User: How can a small helical binder grip a site made mostly of loops, where exposed backbone and aromatic rings lie beside charged arginines? The target is a proteasome assembly chaperone family protein from Ignisphaera.

Target sequence: MKGYKVNIVKPISFNTKPVLVTGFHGYGAVGYLATRYMVSKLGMELIGFIETPFTVDFTSVEEYGFSKPHEIFAKQLNDIGVIVVLNRVNPERRFISSYVKAFIDIVMNFNVDEVFLIGGLDMRFREGVEEFRWLKTKSSKRELNAPYFIRGAYIVGPLASLILALNEYNIPATTNFSIYRT

Starting minibinder, 92 residues: MGKKYAIRFIIDDMIDFADVFARENPDKGKELLKILDAILDALDEDDFEAIEEKLKEAKDFVEANMKDGGFLYDSLMALLDEAEEILKEYAE

This is the structural model for those sequences.
Amino acid sequence: MKGYKVNIVKPISFNTKPVLVTGFHGYGAVGYLATRYMVSKLGMELIGFIETPFTVDFTSVEEYGFSKPHEIFAKQLNDIGVIVVLNRVNPERRFISSYVKAFIDIVMNFNVDEVFLIGGLDMRFREGVEEFRWLKTKSSKRELNAPYFIRGAYIVGPLASLILALNEYNIPATTNFSIYRT
Amino acid sequence: MGKKYAIRFIIDDMIDFADVFARENPDKGKELLKILDAILDALDEDDFEAIEEKLKEAKDFVEANMKDGGFLYDSLMALLDEAEEILKEYAE
Repeated sequence: MKGYKVNIVKPISFNTKPVLVTGFHGYGAVGYLATRYMVSKLGMELIGFIETPFTVDFTSVEEYGFSKPHEIFAKQLNDIGVIVVLNRVNPERRFISSYVKAFIDIVMNFNVDEVFLIGGLDMRFREGVEEFRWLKTKSSKRELNAPYFIRGAYIVGPLASLILALNEYNIPATTNFSIYRT
Repeated sequence: MGKKYAIRFIIDDMIDFADVFARENPDKGKELLKILDAILDALDEDDFEAIEEKLKEAKDFVEANMKDGGFLYDSLMALLDEAEEILKEYAE
């Protein structure tokens, strides 16, 4: 059966358990733009990609070659190893289960310490002066100085799929929903 | 990566919210999903006039049928507003 698959083309070792950061398109494209900025700002190195189960119909010219829909970047900073999964497009809805499995494989293969997910939240949901809302999986020990995600509100898309899987696999993860104005 | 893809991913999120709505409002939910599917079809054809028309139709539908101001309504309206902004830039 066809599905998303991890392809590591350049092995890397970390001094300590790395963190993994990712995000998707969606409201304000916040997750995608933030992760793309991080890759560029930190000068991160392409180490692999998540192969799509279908023919890709877009690309761009980058310093390392032609871009792919789901790229894996890494960098060992002095104090912390960082992995970014850059999603230039969202995973196909009908293959989301295999995308999630591929993502979990990255977490396990690199012995990731914690996953940080980035999403967006419209200004109309702001209840004060907060810049973001957040949530965590049950294994995370983080407490952030911001309001937790809105009780009873739905999270949809690949972000929701990852949150659920990370929680079920007892992987520490924190999601930041940055307030965005259209 | 382009604005066409950005709009598409917004519509995908709206479909997921519309599915939540449809569980309690099957007839109205099916109608909204039909409009959203038409937007995806228009995107595939690069028919900007149809995209704009169907986005307005979706917005009118949500305002008329989901006006309680709950999370689903606010979420769909936020996504519709953003899709309209992106379409304006994409058409340029």

Reply: It has to cover the rings while giving polar groups partners to replace water. Initially, binder helix 1 lies against target H25, R93, Y154 and V156, while helix 4 meets target Y27, R124 and F125. Every structure here, and every gain, loss or lack of change, is computed rather than measured.

User: The first step is A6H with D74M. Binder A6 grazes target H25, and D74 rests against target F125. What happens?

Reply: Predicted affinity rises sharply, making this the current lead. H6 packs against target H25 and A29, and M74 against target R124 and F125. Binder F71 trades target Y154 for I150 and G152. Histidine probably fills a gap, and methionine may suit an aromatic face better than a carboxylate does, but their contributions cannot be separated.

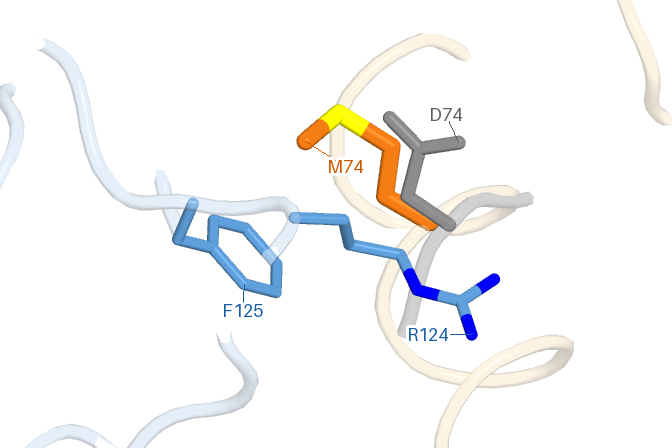
D74M beside target R124 and F125, with the old side chain gray, the new one orange and target residues blue. Dashes in these pictures mark polar contacts in a single prediction; the text counts only contacts that most of the models share.

User: What about D13N with E82Y? D13 touches target V156, while E82 contacts target Y27 and T182 and hydrogen-bonds to the G28 backbone.

Reply: The pair is predicted to weaken binding greatly, and no reliable bound arrangement emerges. Losing the glutamate's backbone hydrogen bond is one possible cause.

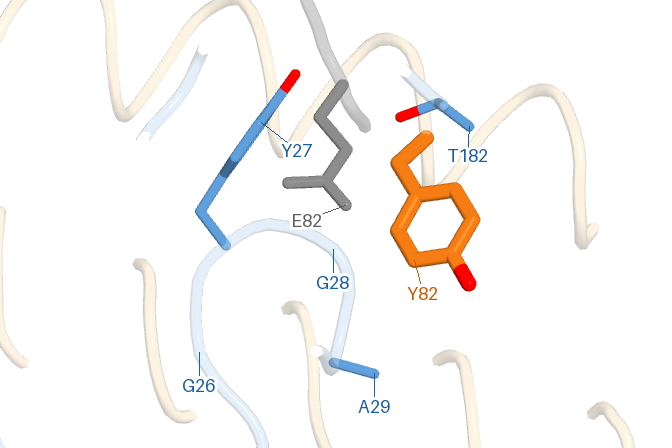
E82Y with target G26, Y27, G28, A29 and T182.

User: Next come Y5V and F71Y. In the current lead, Y5 only brushes target D57 and F58, and F71 sits against target F125, I150, G152 and A153.

Reply: This step is predicted to strengthen binding, and both edits carry forward. Y71 keeps the same partners, V5 grazes target H25, R88 and V89, and binder H6 now reaches target G28. A smaller residue at position 5 may let the helix settle, though the added hydroxyl at 71 could also contribute.

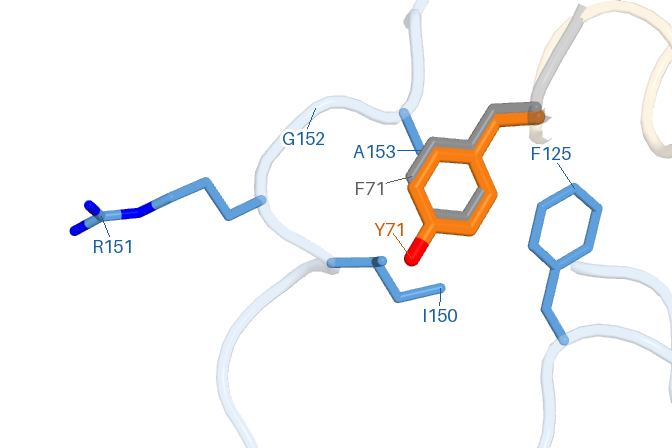
F71Y among target F125, I150, R151, G152 and A153.

User: Consider V5S, D12E, Y71I and A78K. V5 and Y71 sit as just described. D12 forms a salt bridge and a backbone hydrogen bond with target R93, and A78 nestles against target Y27, D122 and R124.

Reply: Predicted affinity falls steeply, leaving the binder's placement uncertain. Lysine may be crowded and repelled near target R124, and isoleucine lacks tyrosine's flat face, but any of the edits could be responsible.

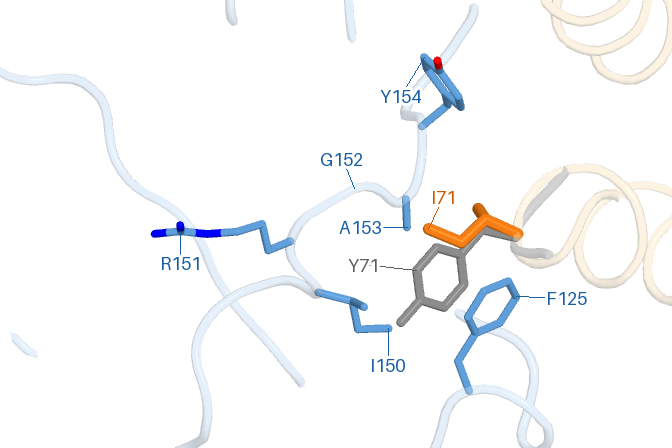
Y71I laid onto the earlier design's pose, near target F125, I150, A153 and Y154.

User: And R8K with S75G? R8 has no lasting target contact, and S75 just reaches target F125.

Reply: Binding is predicted to weaken. Both positions keep their marginal roles, and binder V5 even packs closer to target H25, so the contacts do not explain the loss. Glycine's flexibility might destabilize helix 4.

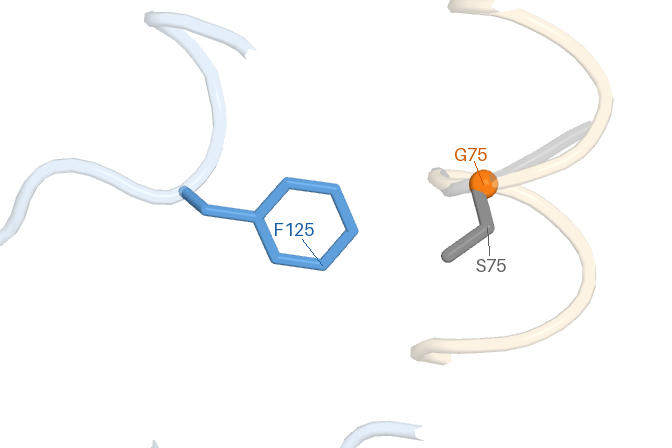
S75G beside target F125.

User: How do M1L and F21Y fare? Neither original residue touches the target consistently in the current lead.

Reply: Predicted affinity is essentially unchanged, and neither edit is kept. L1 and Y21 also find no steady partner, which probably accounts for the neutral result.

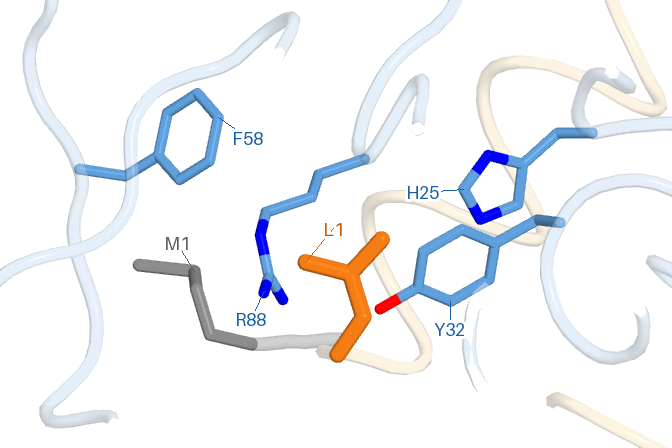
M1L with the old binder laid onto the new pose, near target H25, Y32, F58 and R88.

User: Take D13L with L72F. D13 lies against target V156, and L72 against target Y154.

Reply: Predicted affinity falls a long way. L13 retains target V156 and adds G26, while F72 stays on target Y154, so no lost contact explains it. Aspartate may suit the nearby loop backbone better, or phenylalanine may fit awkwardly. Extra contact need not mean a better fit.

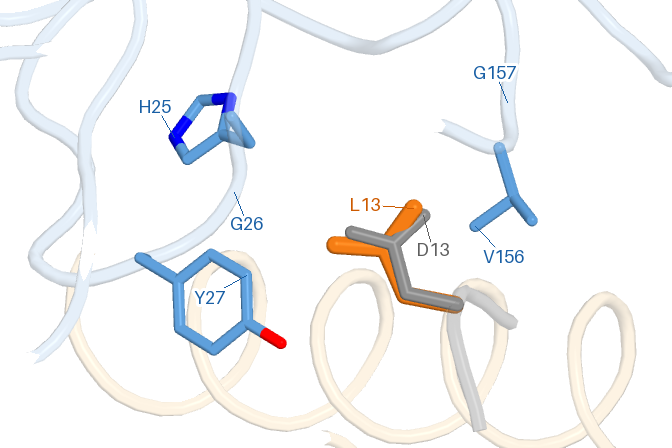
D13L among target H25, G26, Y27, V156 and G157.

User: This step combines I15W, D16Y, F17Y and M74W. I15 skims target R93, and D16 touches target V156 and hydrogen-bonds to the G157 backbone. F17 covers target Y154 and V156, and M74 covers target R124 and F125.

Reply: Together they are predicted to weaken binding severely. The new rings all pack against the existing partners, and Y16 adds target R93, but its hydrogen bond to G157 is gone. Binder D12 loses its backbone hydrogen bond too, while H6 and A78 lose target G28 and R124, respectively. The added bulk plausibly props the interface apart.

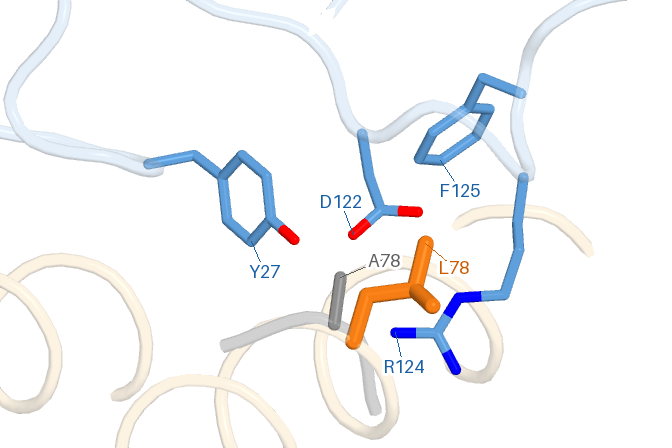
A78L, shown separately here, beside target Y27, D122, R124 and F125.

User: Before that four-edit step comes D12E with A78L, made from the same current lead. D12 pairs with target R93, and A78 meets target Y27, D122 and R124. How does that pair do?

Reply: Predicted affinity falls heavily, with no dependable bound structure. Leucine may overfill the alanine's niche, or the longer glutamate may misalign the salt bridge. Both enlargements of A78 come with D12E, so the two explanations remain entangled.

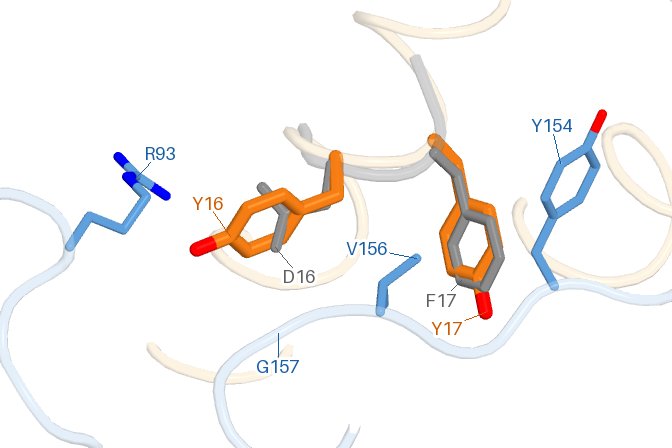
D16Y and F17Y from the four-edit step, with target R93, Y154, V156 and G157.

User: What follows from V5T, Y71E, M74D and M77W? V5 lightly touches target H25, R88 and V89, and Y71 spans target F125, I150, G152 and A153. M74 lies on target R124 and F125, and M77 grazes that arginine.

Reply: There is a large fall in predicted affinity. E71 loses target I150 and G152, T5 brushes only target V89, D74 keeps its neighbors, and W77 leans on target R124. Binder M1 gains target V89, but D12 loses its backbone hydrogen bond and A78 loses target R124. Placing two carboxylates against target F125 is probably costly.

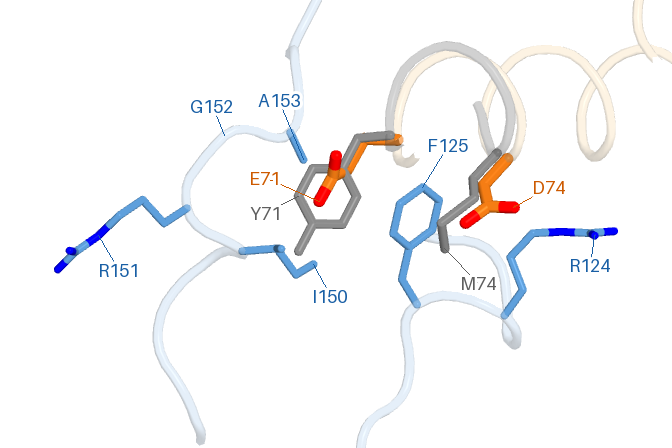
Y71E and M74D near target R124, F125, I150, G152 and A153.

User: And F17M with M77Y? F17 contacts target Y154 and V156, while M77 is at the edge of target R124.

Reply: These edits are predicted to weaken binding substantially. The partners stay the same, leaving the cause unclear, though flexible methionine may be a poor substitute for a ring against target Y154.

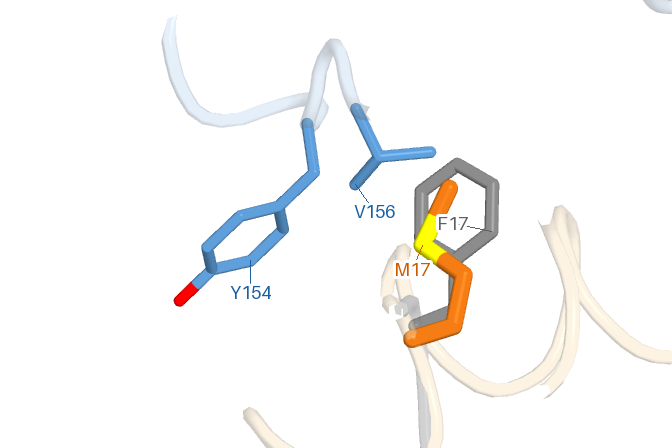
F17M beside target Y154 and V156.

User: Suppose the edits are F17L and Y71L. F17 rests on target Y154 and V156, and Y71 on target F125, I150, G152 and A153.

Reply: Predicted affinity falls. The leucines reach all the same residues, suggesting that ring shape or area matters beyond hydrophobicity at one or both positions.

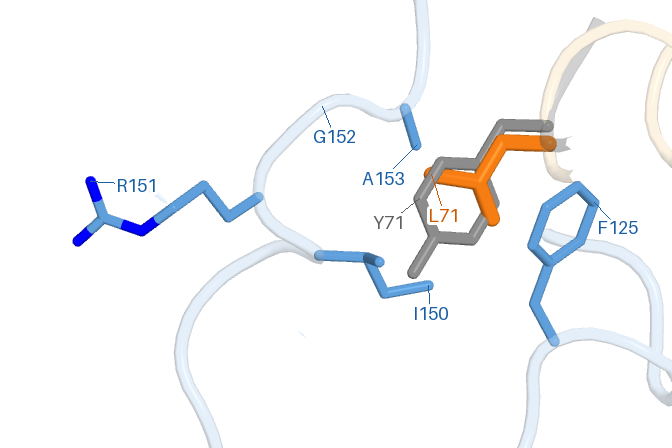
Y71L among target F125, I150, R151, G152 and A153.

User: Now H6F, D16F, S75R and L79I. H6 contacts target H25, G28 and A29, and D16 meets target V156 and the G157 backbone. S75 skims target F125, and L79 lies against target Y27.

Reply: Binding is predicted to weaken markedly, and the binder cannot be placed with confidence. Phenylalanine's side chain lacks the hydrogen-bonding groups of histidine and aspartate, and arginine may crowd position 75, but no single cause is isolated.

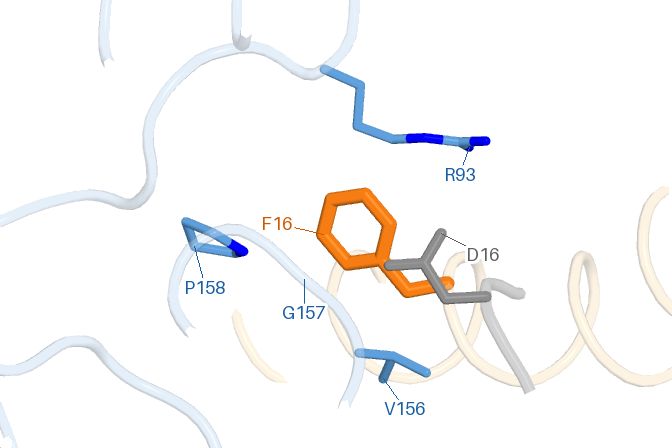
D16F with target R93, V156, G157 and P158.

User: What about M1L, I7L, I15V and V20I? M1 and I7 lack steady target partners, I15 brushes target R93, and V20 touches target Y154.

Reply: Predicted affinity rises, and this becomes the current lead. L1 packs against target F58 and R88, L7 stays out of contact, and V15 and I20 keep their partners, although binder D12 loses its backbone hydrogen bond. Isoleucine may cover target Y154 more fully. L1 may help too, but it makes no steady contact in the neutral step with F21Y, so any benefit seems to depend on context.

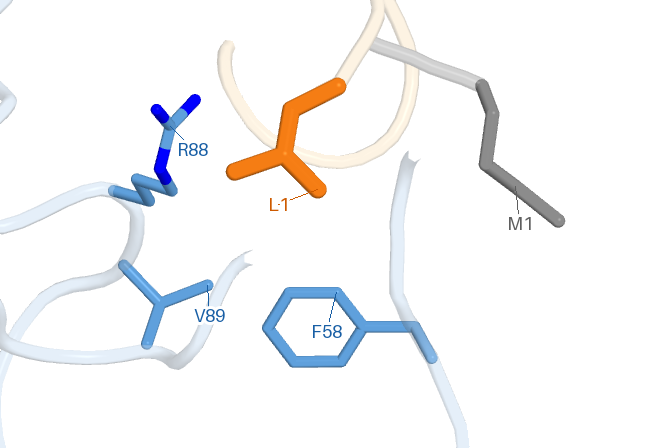
M1L with the old binder laid onto the new pose, near target F58, R88 and V89.

User: How about M77D with L79M? M77 grazes target R124, and L79 rests on target Y27.

Reply: This pair is predicted to weaken binding. D77 gains a salt bridge to target R124, and M79 stays on target Y27. The bridge may not repay aspartate's poor helix propensity, or methionine may pack less snugly.

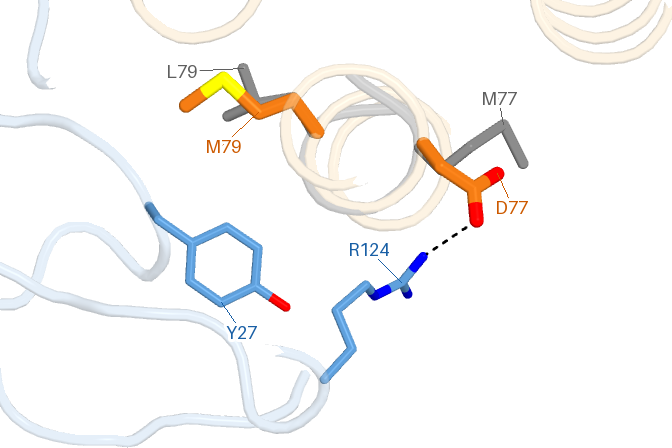
L79M and M77D beside target Y27 and R124.

User: Which design is best overall?

Reply: It is the current lead, carrying M1L, Y5V, A6H, I7L, I15V, V20I, F71Y and D74M. Its predicted affinity is far above the start's, and its interface is modelled with confidence.

Final sequence: LGKKVHLRFIIDDMVDFADIFARENPDKGKELLKILDAILDALDEDDFEAIEEKLKEAKDFVEANMKDGGYLYMSLMALLDEAEEILKEYAE

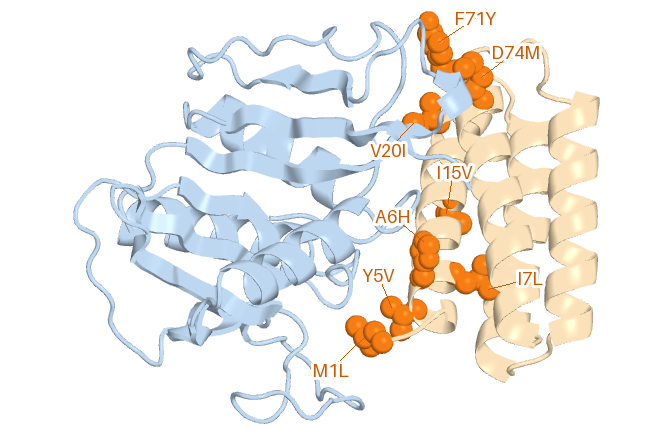
The final complex, with the target pale blue, the binder pale orange and side chains that differ from the start as orange spheres.

User: So what does this target want from a binder?

Reply: The predictions favor polar side chains against exposed loop backbone: binder H6 hydrogen-bonds to target G26 and A29, D16 to target G157, and E82 to target G28. Acids also meet the arginines, with binder D16 and D19 at target R93 and D81 at target R124.

For packing, they favor rings at binder 17 and 71, with M74 on target F125, I20 and L72 on target Y154, and small A78 beside L79 on target Y27. Binder F9 covers target H25, V89 and N90, though it is never varied.

Because the edits come in groups, the cautions are tentative. The predictions argue against replacing the acids at binder 12, 13, 16 and 82, enlarging 78, putting acids at 71 and 74, introducing glycine into helix 4, or crowding the interface with large rings.